Side-chain changes in a nanobody designed against a plasmid maintenance system killer protein

The starting design is a 126-residue nanobody (VHH) that sits against a largely helical surface of its target, the plasmid maintenance system killer protein from Bacteriovoracales. All structures and outcomes described here come from computational prediction and assessment of the interface, not from measurement.

Target sequence: MFKVVLTKKCSNNLVKQKKEGSLSDDDFILIRTWISEMSIFGPDYIESCGNWNDHELKGDRIGQRSSSFSSGGRIIYKVKNNKIEISVVKITAEHN

Starting design: QVQLQESGGGLVMTGGSLRLSCAVSGRILSSTVMAWFRQAPGKEREFVSGMIWSIGRKYSADSVKDRFTISRDKTKNTVYLQMNSLKPEDTAVYYCAASTVTLDVDLAEIEKETYWGQGTQVTVSS

The predicted pose of the binder on its target:
């Protein structure tokens, strides 16, 4: 099993996005589902399942991965052994 | 609080089939992941197969993916593992697990609870 954590910056930004209404209740359901799947199945599953459109990031975010929980919603994270560290949860600029 | 009870284990010949059941007591949240793990003597507990309770999305370890099928019956609050073409190396205690995640949206804190059943023995004889 894998331990999923948030960076302090990510945690603070989630609080702000909740207060501003930038993330819906449905978005939080999808984020919770991702955390559950990652915790039990692990990053190889997330990478291969296709449902999260998971891929490696390049450039300034080399060594990190992105999963999509909605058309504009992204979870950006890195894997260190059995620890998964979420650095960003965001809605992309296309209309958020 | 969630309680899990496995059943359906037993002795079976190589090539045979078994169906394991995991009865779930308590509330199952939509984000809950249900899974089967197994532990053979002298080995570490290993993932076998799992599914997301709400949407039924499945994942199985490569060693069993073409022989074992996880399913659930929401009306009976029960998860199943259909095991076909059993081999002696499938001999193990099989555990049902439920992982439920709570993300406190006001504090942005992750809380994960994982519940385990007591296990059911599966023995595959040659």
């Amino acid at each position: 099993m894998f331990k999923v954590v948030l960076t302090k910056k990510c945690s603070n930004n989630l609080v702000k996005q909740k207060k501003e209404g930038s993330l819906s209740d449905d978005d939080f359901i999808l984020i919770r589902t991702w955390i559950s799947e990652m915790s039990i199945f692990g990053p190889d599953y997330i990478e291969s399942c296709g449902n999260w459109n998971d891929h490696e990031l390049k450039g300034d975010r080399i060594g990190q991965r992105s999963s999509s929980f909605s058309s504009g919603g992204r979870i950006i994270y890195k894997v260190k052994n059995n620890k998964i560290e979420i650095s960003v949860v965001k809605i992309t600029a296309e209309h958020n | 609080q969630v309680q899990l009870q496995e059943s359906g284990g037993g002795l079976v010949m190589t090539g045979g089939s078994l169906r394991l059941s995991c009865a779930v007591s308590g509330r199952i949240l939509s984000s809950t992941v249900m899974a089967w793990f197994r532990q053979a003597p002298g080995k570490e507990r290993e993932f076998v197969s799992g599914m997301i309770w709400s949407i039924g999305r499945k994942y199985s370890a490569d060693s069993v993916k073409d022989r074992f099928t996880i399913s659930r019956d929401k009306t009976k609050n029960t998860v199943y593992l259909q095991m076909n073409s059993l081999k002696p190396e499938d001999t193990a205690v099989y555990y049902c697990a439920a992982s439920t995640v709570t993300l406190d949206v006001d504090l942005a804190e992750i809380e994960k609870e994982t519940y385990w059943g007591q296990g059911t023995q599966v023995t595959v004889s040659s």

Numbering is sequential along each chain and follows no antibody scheme. Residues belong to the binder unless marked as the target's. In CDR1, Ser31 and Val33 lie along the helix bearing target Arg32, Ser36, Ile40 and Phe41. In CDR2, Ile52 meets target Glu37 and Phe41, and Tyr59 meets target Phe41 and Tyr45. CDR3 spreads from target Ile40 across to target Phe28, Lys18 and Ser11, with Ile110 reaching the strand at target Val4 to Leu6. The framework adds Phe47 against target Phe41, and Phe37 and Trp116 against target Met1. This design is the initial lead, and each variant is made from, and compared with, the current lead.

Ser99Leu leaves predicted affinity about the same. Both side chains rest on target Ile40, so the larger leucine finds no new partner, and contacts elsewhere lapse, including that of Trp116 with target Met1. Serine is retained.

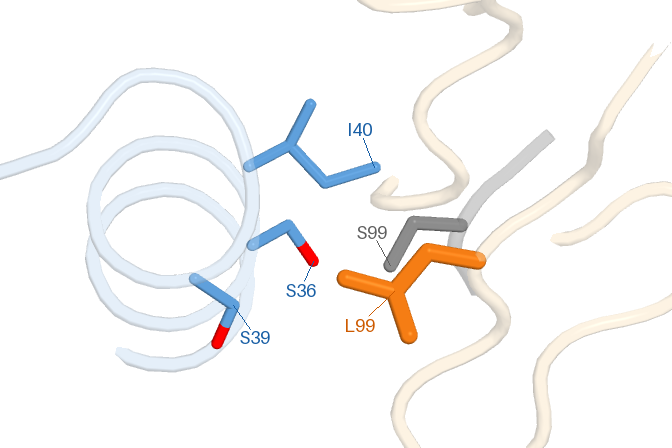
Ser99Leu beside target Ser36, Ser39 and Ile40, with the old side chain in gray, the new one in orange and target residues in blue. Here and below, any dashes link polar atoms that lie close in one sampled model; some don't hold up in repeat predictions, and the text doesn't count them.

Ala108Gly has little effect on the modelled interface and is not adopted. Glycine keeps this CDR3 position's backbone hydrogen bond to target Ser11 but gives up the packing against target Ser11 and Leu14. Leu103 now reaches target Leu14, which may compensate.

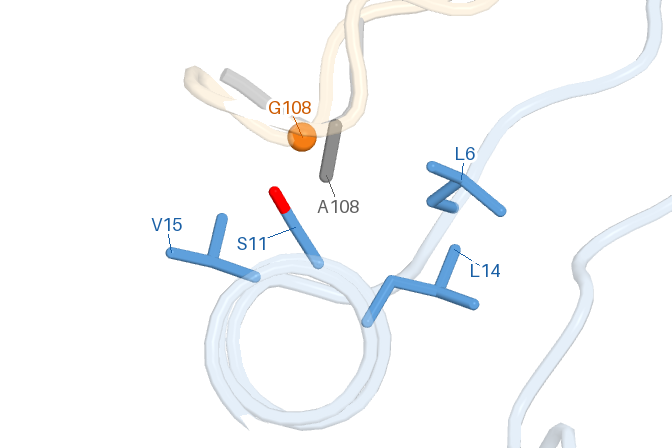
Ala108Gly with target Leu6, Ser11, Leu14 and Val15.

Ala108Met is predicted to weaken binding, and alanine stays. The variant cannot be placed reliably on the target, so there are no new contacts to explain the result. Methionine may be hard to accommodate where alanine meets target Ser11 and Leu14.

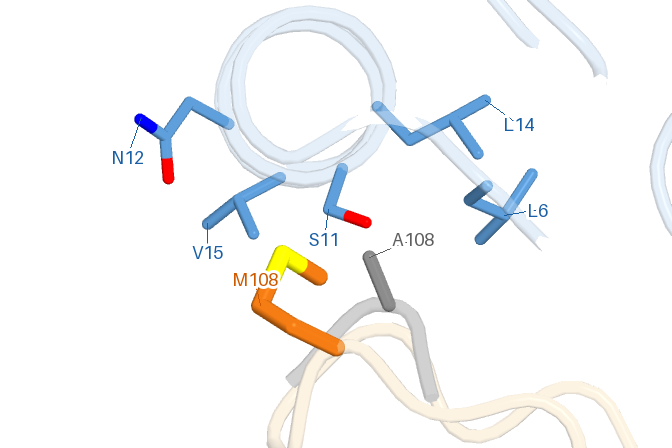
Ala108Met near target Ser11, Asn12, Leu14 and Val15.

With Tyr59Phe, predicted binding is essentially unchanged. The ring still lies against target Phe41 and Tyr45, suggesting that the tyrosine hydroxyl contributes little. Ile52 loses touch with target Phe41, and Leu103 loses its backbone hydrogen bond to target Arg32, without evident net cost. The lead keeps tyrosine.

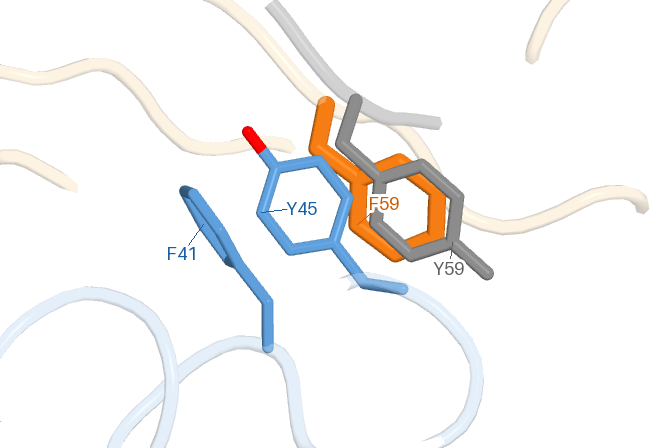
Tyr59Phe alongside target Phe41 and Tyr45.

Ile52Arg/Lys58Ser/Lys112Leu/Thr114Ile is predicted to strengthen binding greatly and becomes the current lead. Where isoleucine offered a nonpolar surface to target Glu37, Arg52 forms a salt bridge with it, and exchanges contact with target Phe41 for target Thr33. In CDR3, Leu112 rests on target Ser39 as lysine did, while Ile114 keeps target Met1 and adds target Ile40. Position 58 makes no consistent contact before or after. Elsewhere, Ser31, Phe37 and Val101 gain packing, while Ala108 leaves target Leu14 and Leu103 loses its hydrogen bond. Charge pairing and added hydrophobic coverage are plausible causes, but this variant cannot apportion the gain among its changes.

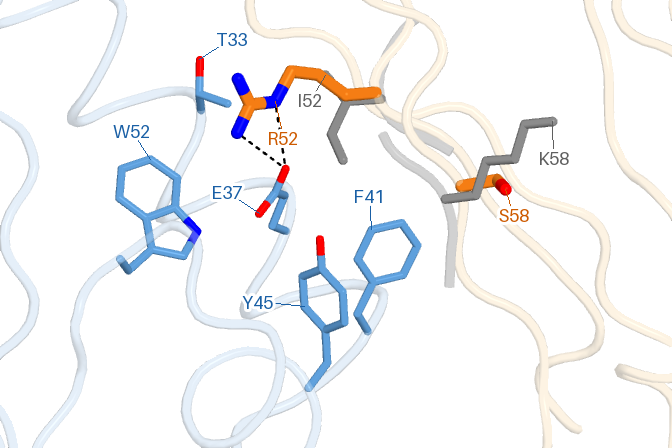
Ile52Arg and Lys58Ser with target Thr33, Glu37, Phe41, Tyr45 and Trp52.

Ala108Gln gives much the same predicted affinity as the new lead and is not kept. Glutamine remains against target Ser11, but a hydrogen bond to target Asn12 replaces the backbone bond to that serine, apparently an even trade. Although the lead now differs, tolerance of this long side chain suggests that size alone does not explain the methionine result.

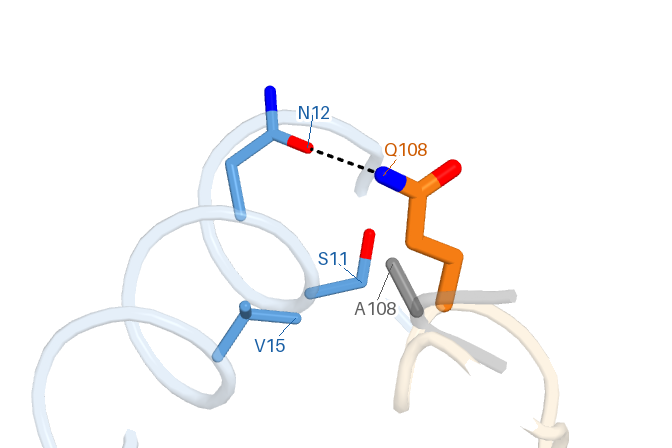
Ala108Gln beside target Ser11, Asn12 and Val15.

Thr102Tyr is predicted neither to stabilize nor to destabilize the complex. Either residue at this CDR3 position only grazes target Arg32, so the ring has little to engage. Ile114 loses its contact with target Ile40, and the lead stands.

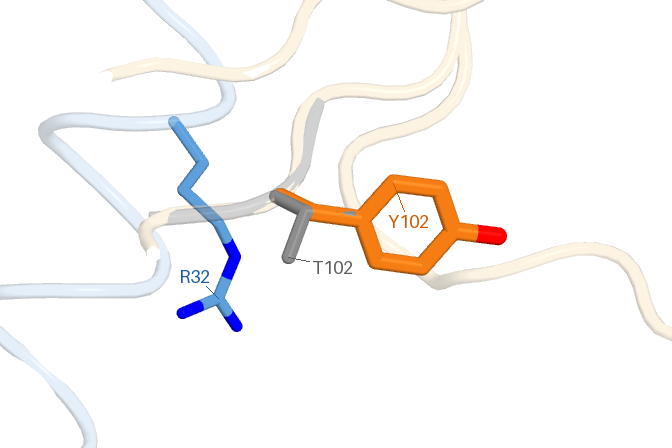
Thr102Tyr near target Arg32.

Ser31Thr/Val33His/Val101Asp/Ala108Gln is predicted to diminish binding sharply and is discarded. No dependable bound arrangement emerges. In the lead, Val33 sits against target Ser36, Glu37, Ile40 and Phe41, and Val101 against target Arg32, Ile35 and Ser36. Burying polar or charged groups in place of these valines could be costly. Since Ala108Gln alone is tolerated, the other changes or their combination are the likelier cause.

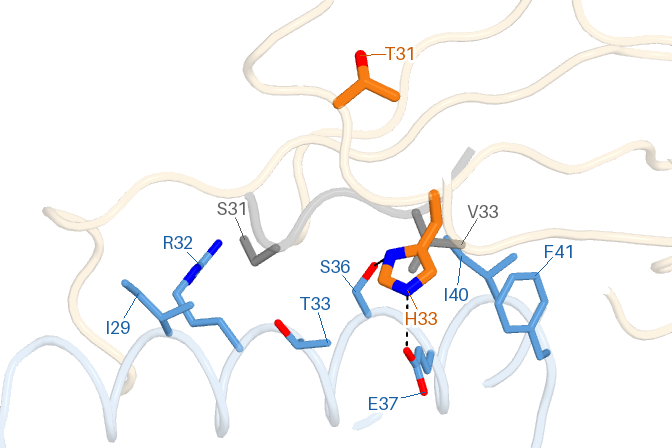
Val33His and Ser31Thr with target Arg32, Thr33, Ser36, Glu37, Ile40 and Phe41.

For Tyr59Trp, predicted affinity is lower, so tyrosine remains. Tryptophan touches the same partners, target Phe41 and Tyr45, and the contacts therefore do not explain the loss. Its larger double ring may fit them less well.

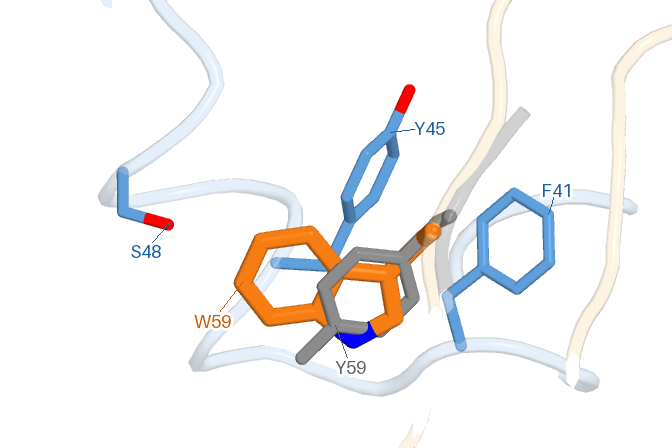
Tyr59Trp beside target Phe41, Tyr45 and Ser48.

Ser31His makes no appreciable difference to predicted binding and is not carried forward. Histidine preserves the packing against target Arg32 and Thr33, but the backbone hydrogen bond to target Ser36 disappears, as does the Ile114 contact with target Ile40. Neither seems essential.

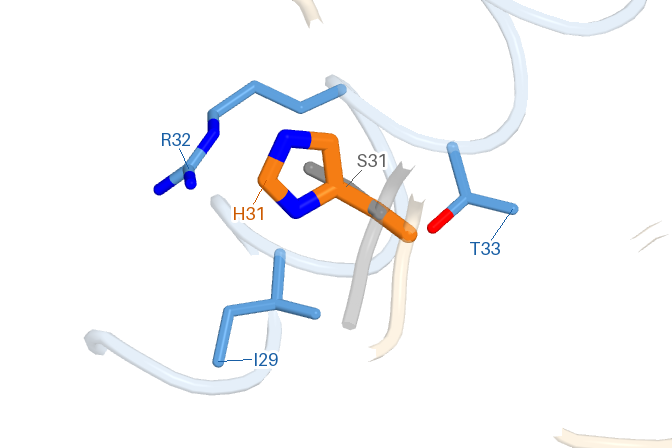
Ser31His with target Ile29, Arg32 and Thr33.

After Val105Pro, the modelled complex is about as stable as before. Valine touches target Val15 and Lys18, whereas proline touches target Lys18 and Phe28. One compact nonpolar residue appears to substitute for another in this part of CDR3, and the lead keeps valine.

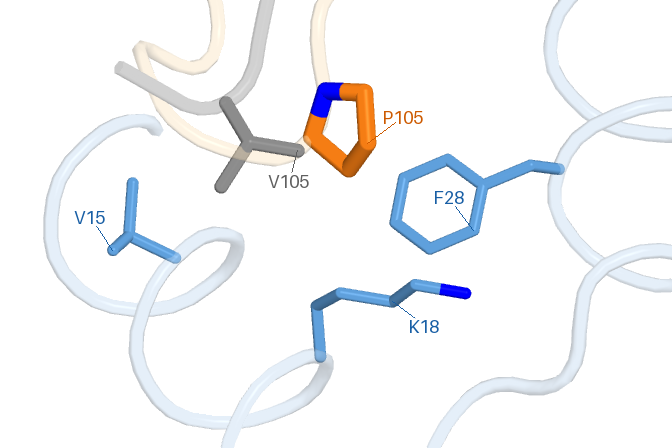
Val105Pro near target Val15, Lys18 and Phe28.

Arg52Lys is predicted to destabilize the complex. Lysine still touches target Thr33 and forms the salt bridge with target Glu37, although Ser31 loses target Thr33 and Ile114 loses target Ile40. Positive charge alone thus seems insufficient, and arginine's broad guanidinium group may pair with the carboxylate in a better geometry. Arginine is retained.

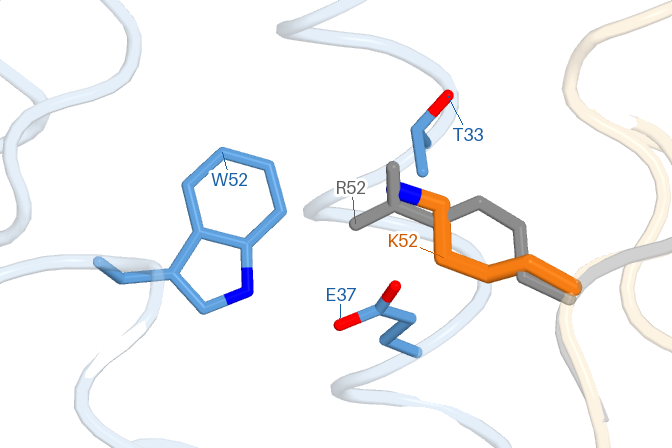
Arg52Lys with target Thr33, Glu37 and Trp52.

With Ser31Trp/Val33Tyr/Tyr59Val/Val101Gln, the modelled interface deteriorates severely, and the lead is unchanged. The binder's position on the target becomes uncertain. Large rings in CDR1 may crowd the target helix, while the variant also removes the ring at 59 and makes position 101 polar. These effects cannot be separated.

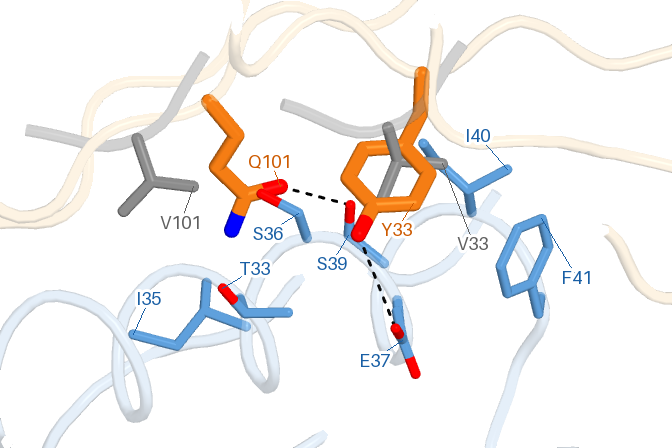
Val33Tyr and Val101Gln with target Ile35, Ser36, Glu37, Ile40 and Phe41.

Glu111Val leaves predicted affinity level with the lead and is not adopted. Neither residue at this CDR3 position engages the target consistently, which may explain why removing the charge matters so little. The Ile114 contact with target Ile40 again lapses.

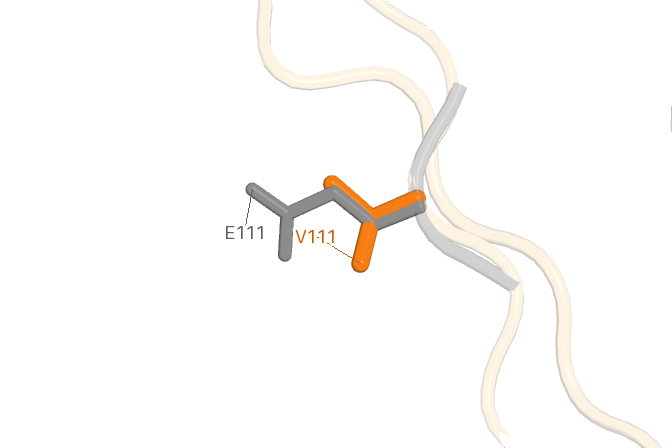
Glu111Val, with no target residue close enough to be drawn.

Gly50Ser/Arg52Tyr/Val105Tyr/Leu112Phe is predicted to weaken binding greatly and is set aside. Ser50 presses on target Phe41, which glycine only brushed, and Phe112 adds target Ile40. Tyr105 leaves target Lys18, lies against target Leu14, Val15 and Phe28, and makes a backbone hydrogen bond with target Ser11. However, Tyr52 offers target Glu37 a hydrogen bond in place of the salt bridge, Val33 loses target Glu37 and Phe41, and Ser31 loses target Thr33. The added packing apparently cannot offset a poorer fit along this helix, though no single change can be blamed.

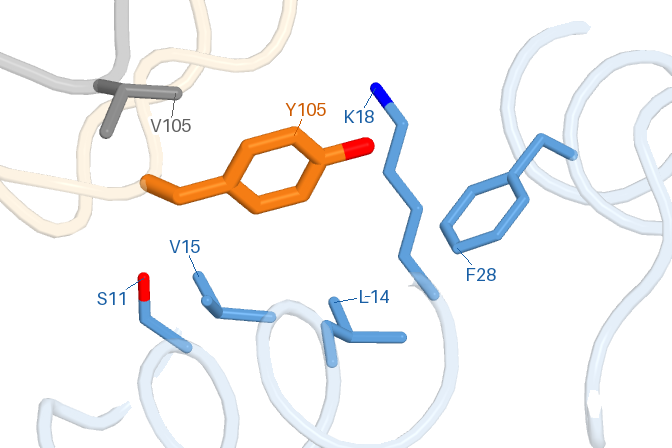
Val105Tyr with target Ser11, Leu14, Val15, Lys18 and Phe28, the old binder superimposed on the new pose.

Val33Asn/Ala35Ser/Gly50Ala/Tyr59Arg has far lower predicted affinity and is also discarded. Its placement is too uncertain to assign contacts. In the lead, all four positions lie at or near the hydrophobic patch of target Ile40, Phe41 and Tyr45. Three become more polar or charged, which plausibly suits that surface poorly.

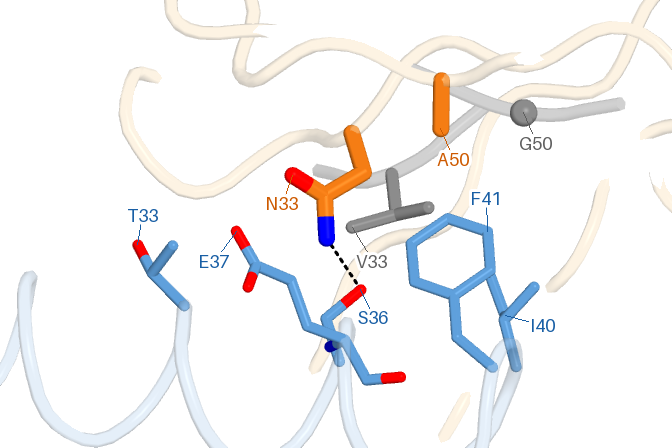
Val33Asn and Gly50Ala with target Ser36, Glu37, Ile40 and Phe41.

Ser31Asp leaves predicted binding about where it was, and serine stays. Aspartate keeps the packing against target Arg32 and Thr33 and forms a salt bridge with that arginine, but the backbone hydrogen bond to target Ser36 is lost. The new charge pair may only repay that loss and the cost of shedding water.

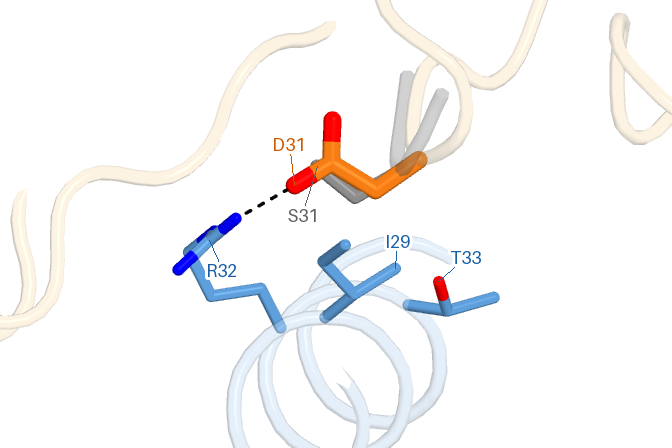
Ser31Asp beside target Ile29, Arg32 and Thr33.

Tyr59Leu is predicted to diminish binding and is not kept. Leucine still reaches target Phe41 and Tyr45, and Ser99 even gains a hydrogen bond to target Ser39. Taken with the phenylalanine and tryptophan variants, this suggests that these target aromatics favor a single flat ring over other hydrophobic shapes.

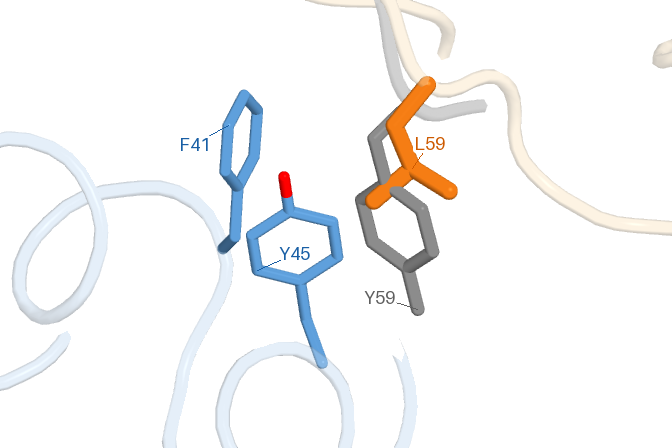
Tyr59Leu alongside target Phe41 and Tyr45.

Ser99Ala is predicted to boost binding, and the variant becomes the current lead. Alanine stays against target Ile40 while giving up the hydrogen bond that serine makes to target Ser36 in the preceding lead. Ile114 also loses target Ile40, so the contacts alone do not explain the gain. A small nonpolar group may be easier to bury here than a hydroxyl, whereas the bulkier leucine brought no benefit in the starting design.

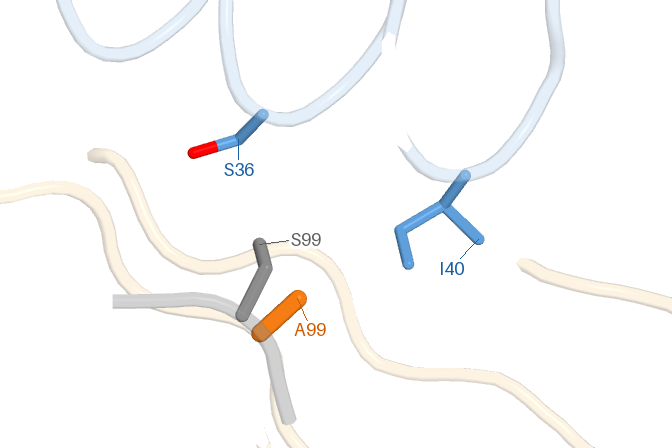
Ser99Ala with target Ser36 and Ile40.

The best design overall carries Ile52Arg/Lys58Ser/Ser99Ala/Lys112Leu/Thr114Ile. Its predicted affinity is far higher than that of the starting design, and its interface is modelled with moderate confidence.

Final design: QVQLQESGGGLVMTGGSLRLSCAVSGRILSSTVMAWFRQAPGKEREFVSGMRWSIGRSYSADSVKDRFTISRDKTKNTVYLQMNSLKPEDTAVYYCAAATVTLDVDLAEIELEIYWGQGTQVTVSS

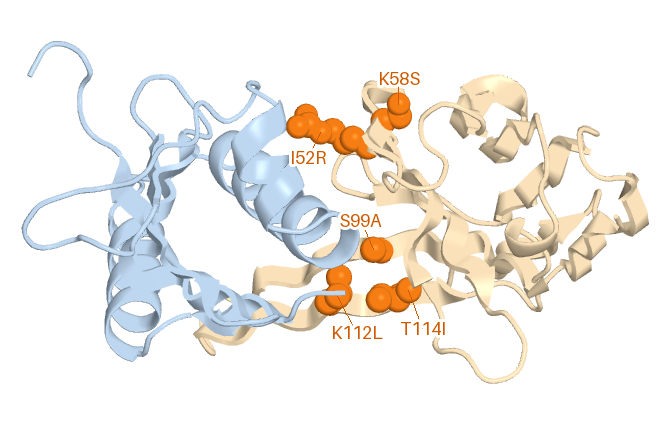
The whole final complex, with the target in pale blue, the binder in pale orange and side chains that differ from the start as orange spheres.

The predictions favor a binder that covers the hydrophobic patch at target Ile40, Phe41 and Tyr45 while pairing with the neighboring target Glu37. That means arginine in preference to lysine at 52, tyrosine or phenylalanine at 59, and alanine at 99, supported by Val33, Val101 and the framework's Phe37 and Phe47. Nonpolar CDR3 residues extend the interface, with Leu103 and Val105 around target Phe28 and Ile110 on the target strand. Leu112 and Ile114 meet target Ser39 and Met1, although their individual contributions are unresolved.

Positions 31, 102, 105 and 111 tolerate the single changes tried without predicted gain, and 108 accepts glycine or glutamine. The predictions disfavor methionine at 108, tryptophan or leucine at 59, and combinations that put polar or bulky residues at Val33 and its spatial neighbors or that sacrifice the Arg52 salt bridge. On this target, closely matched shape and polarity appear to count for more than additional contacts.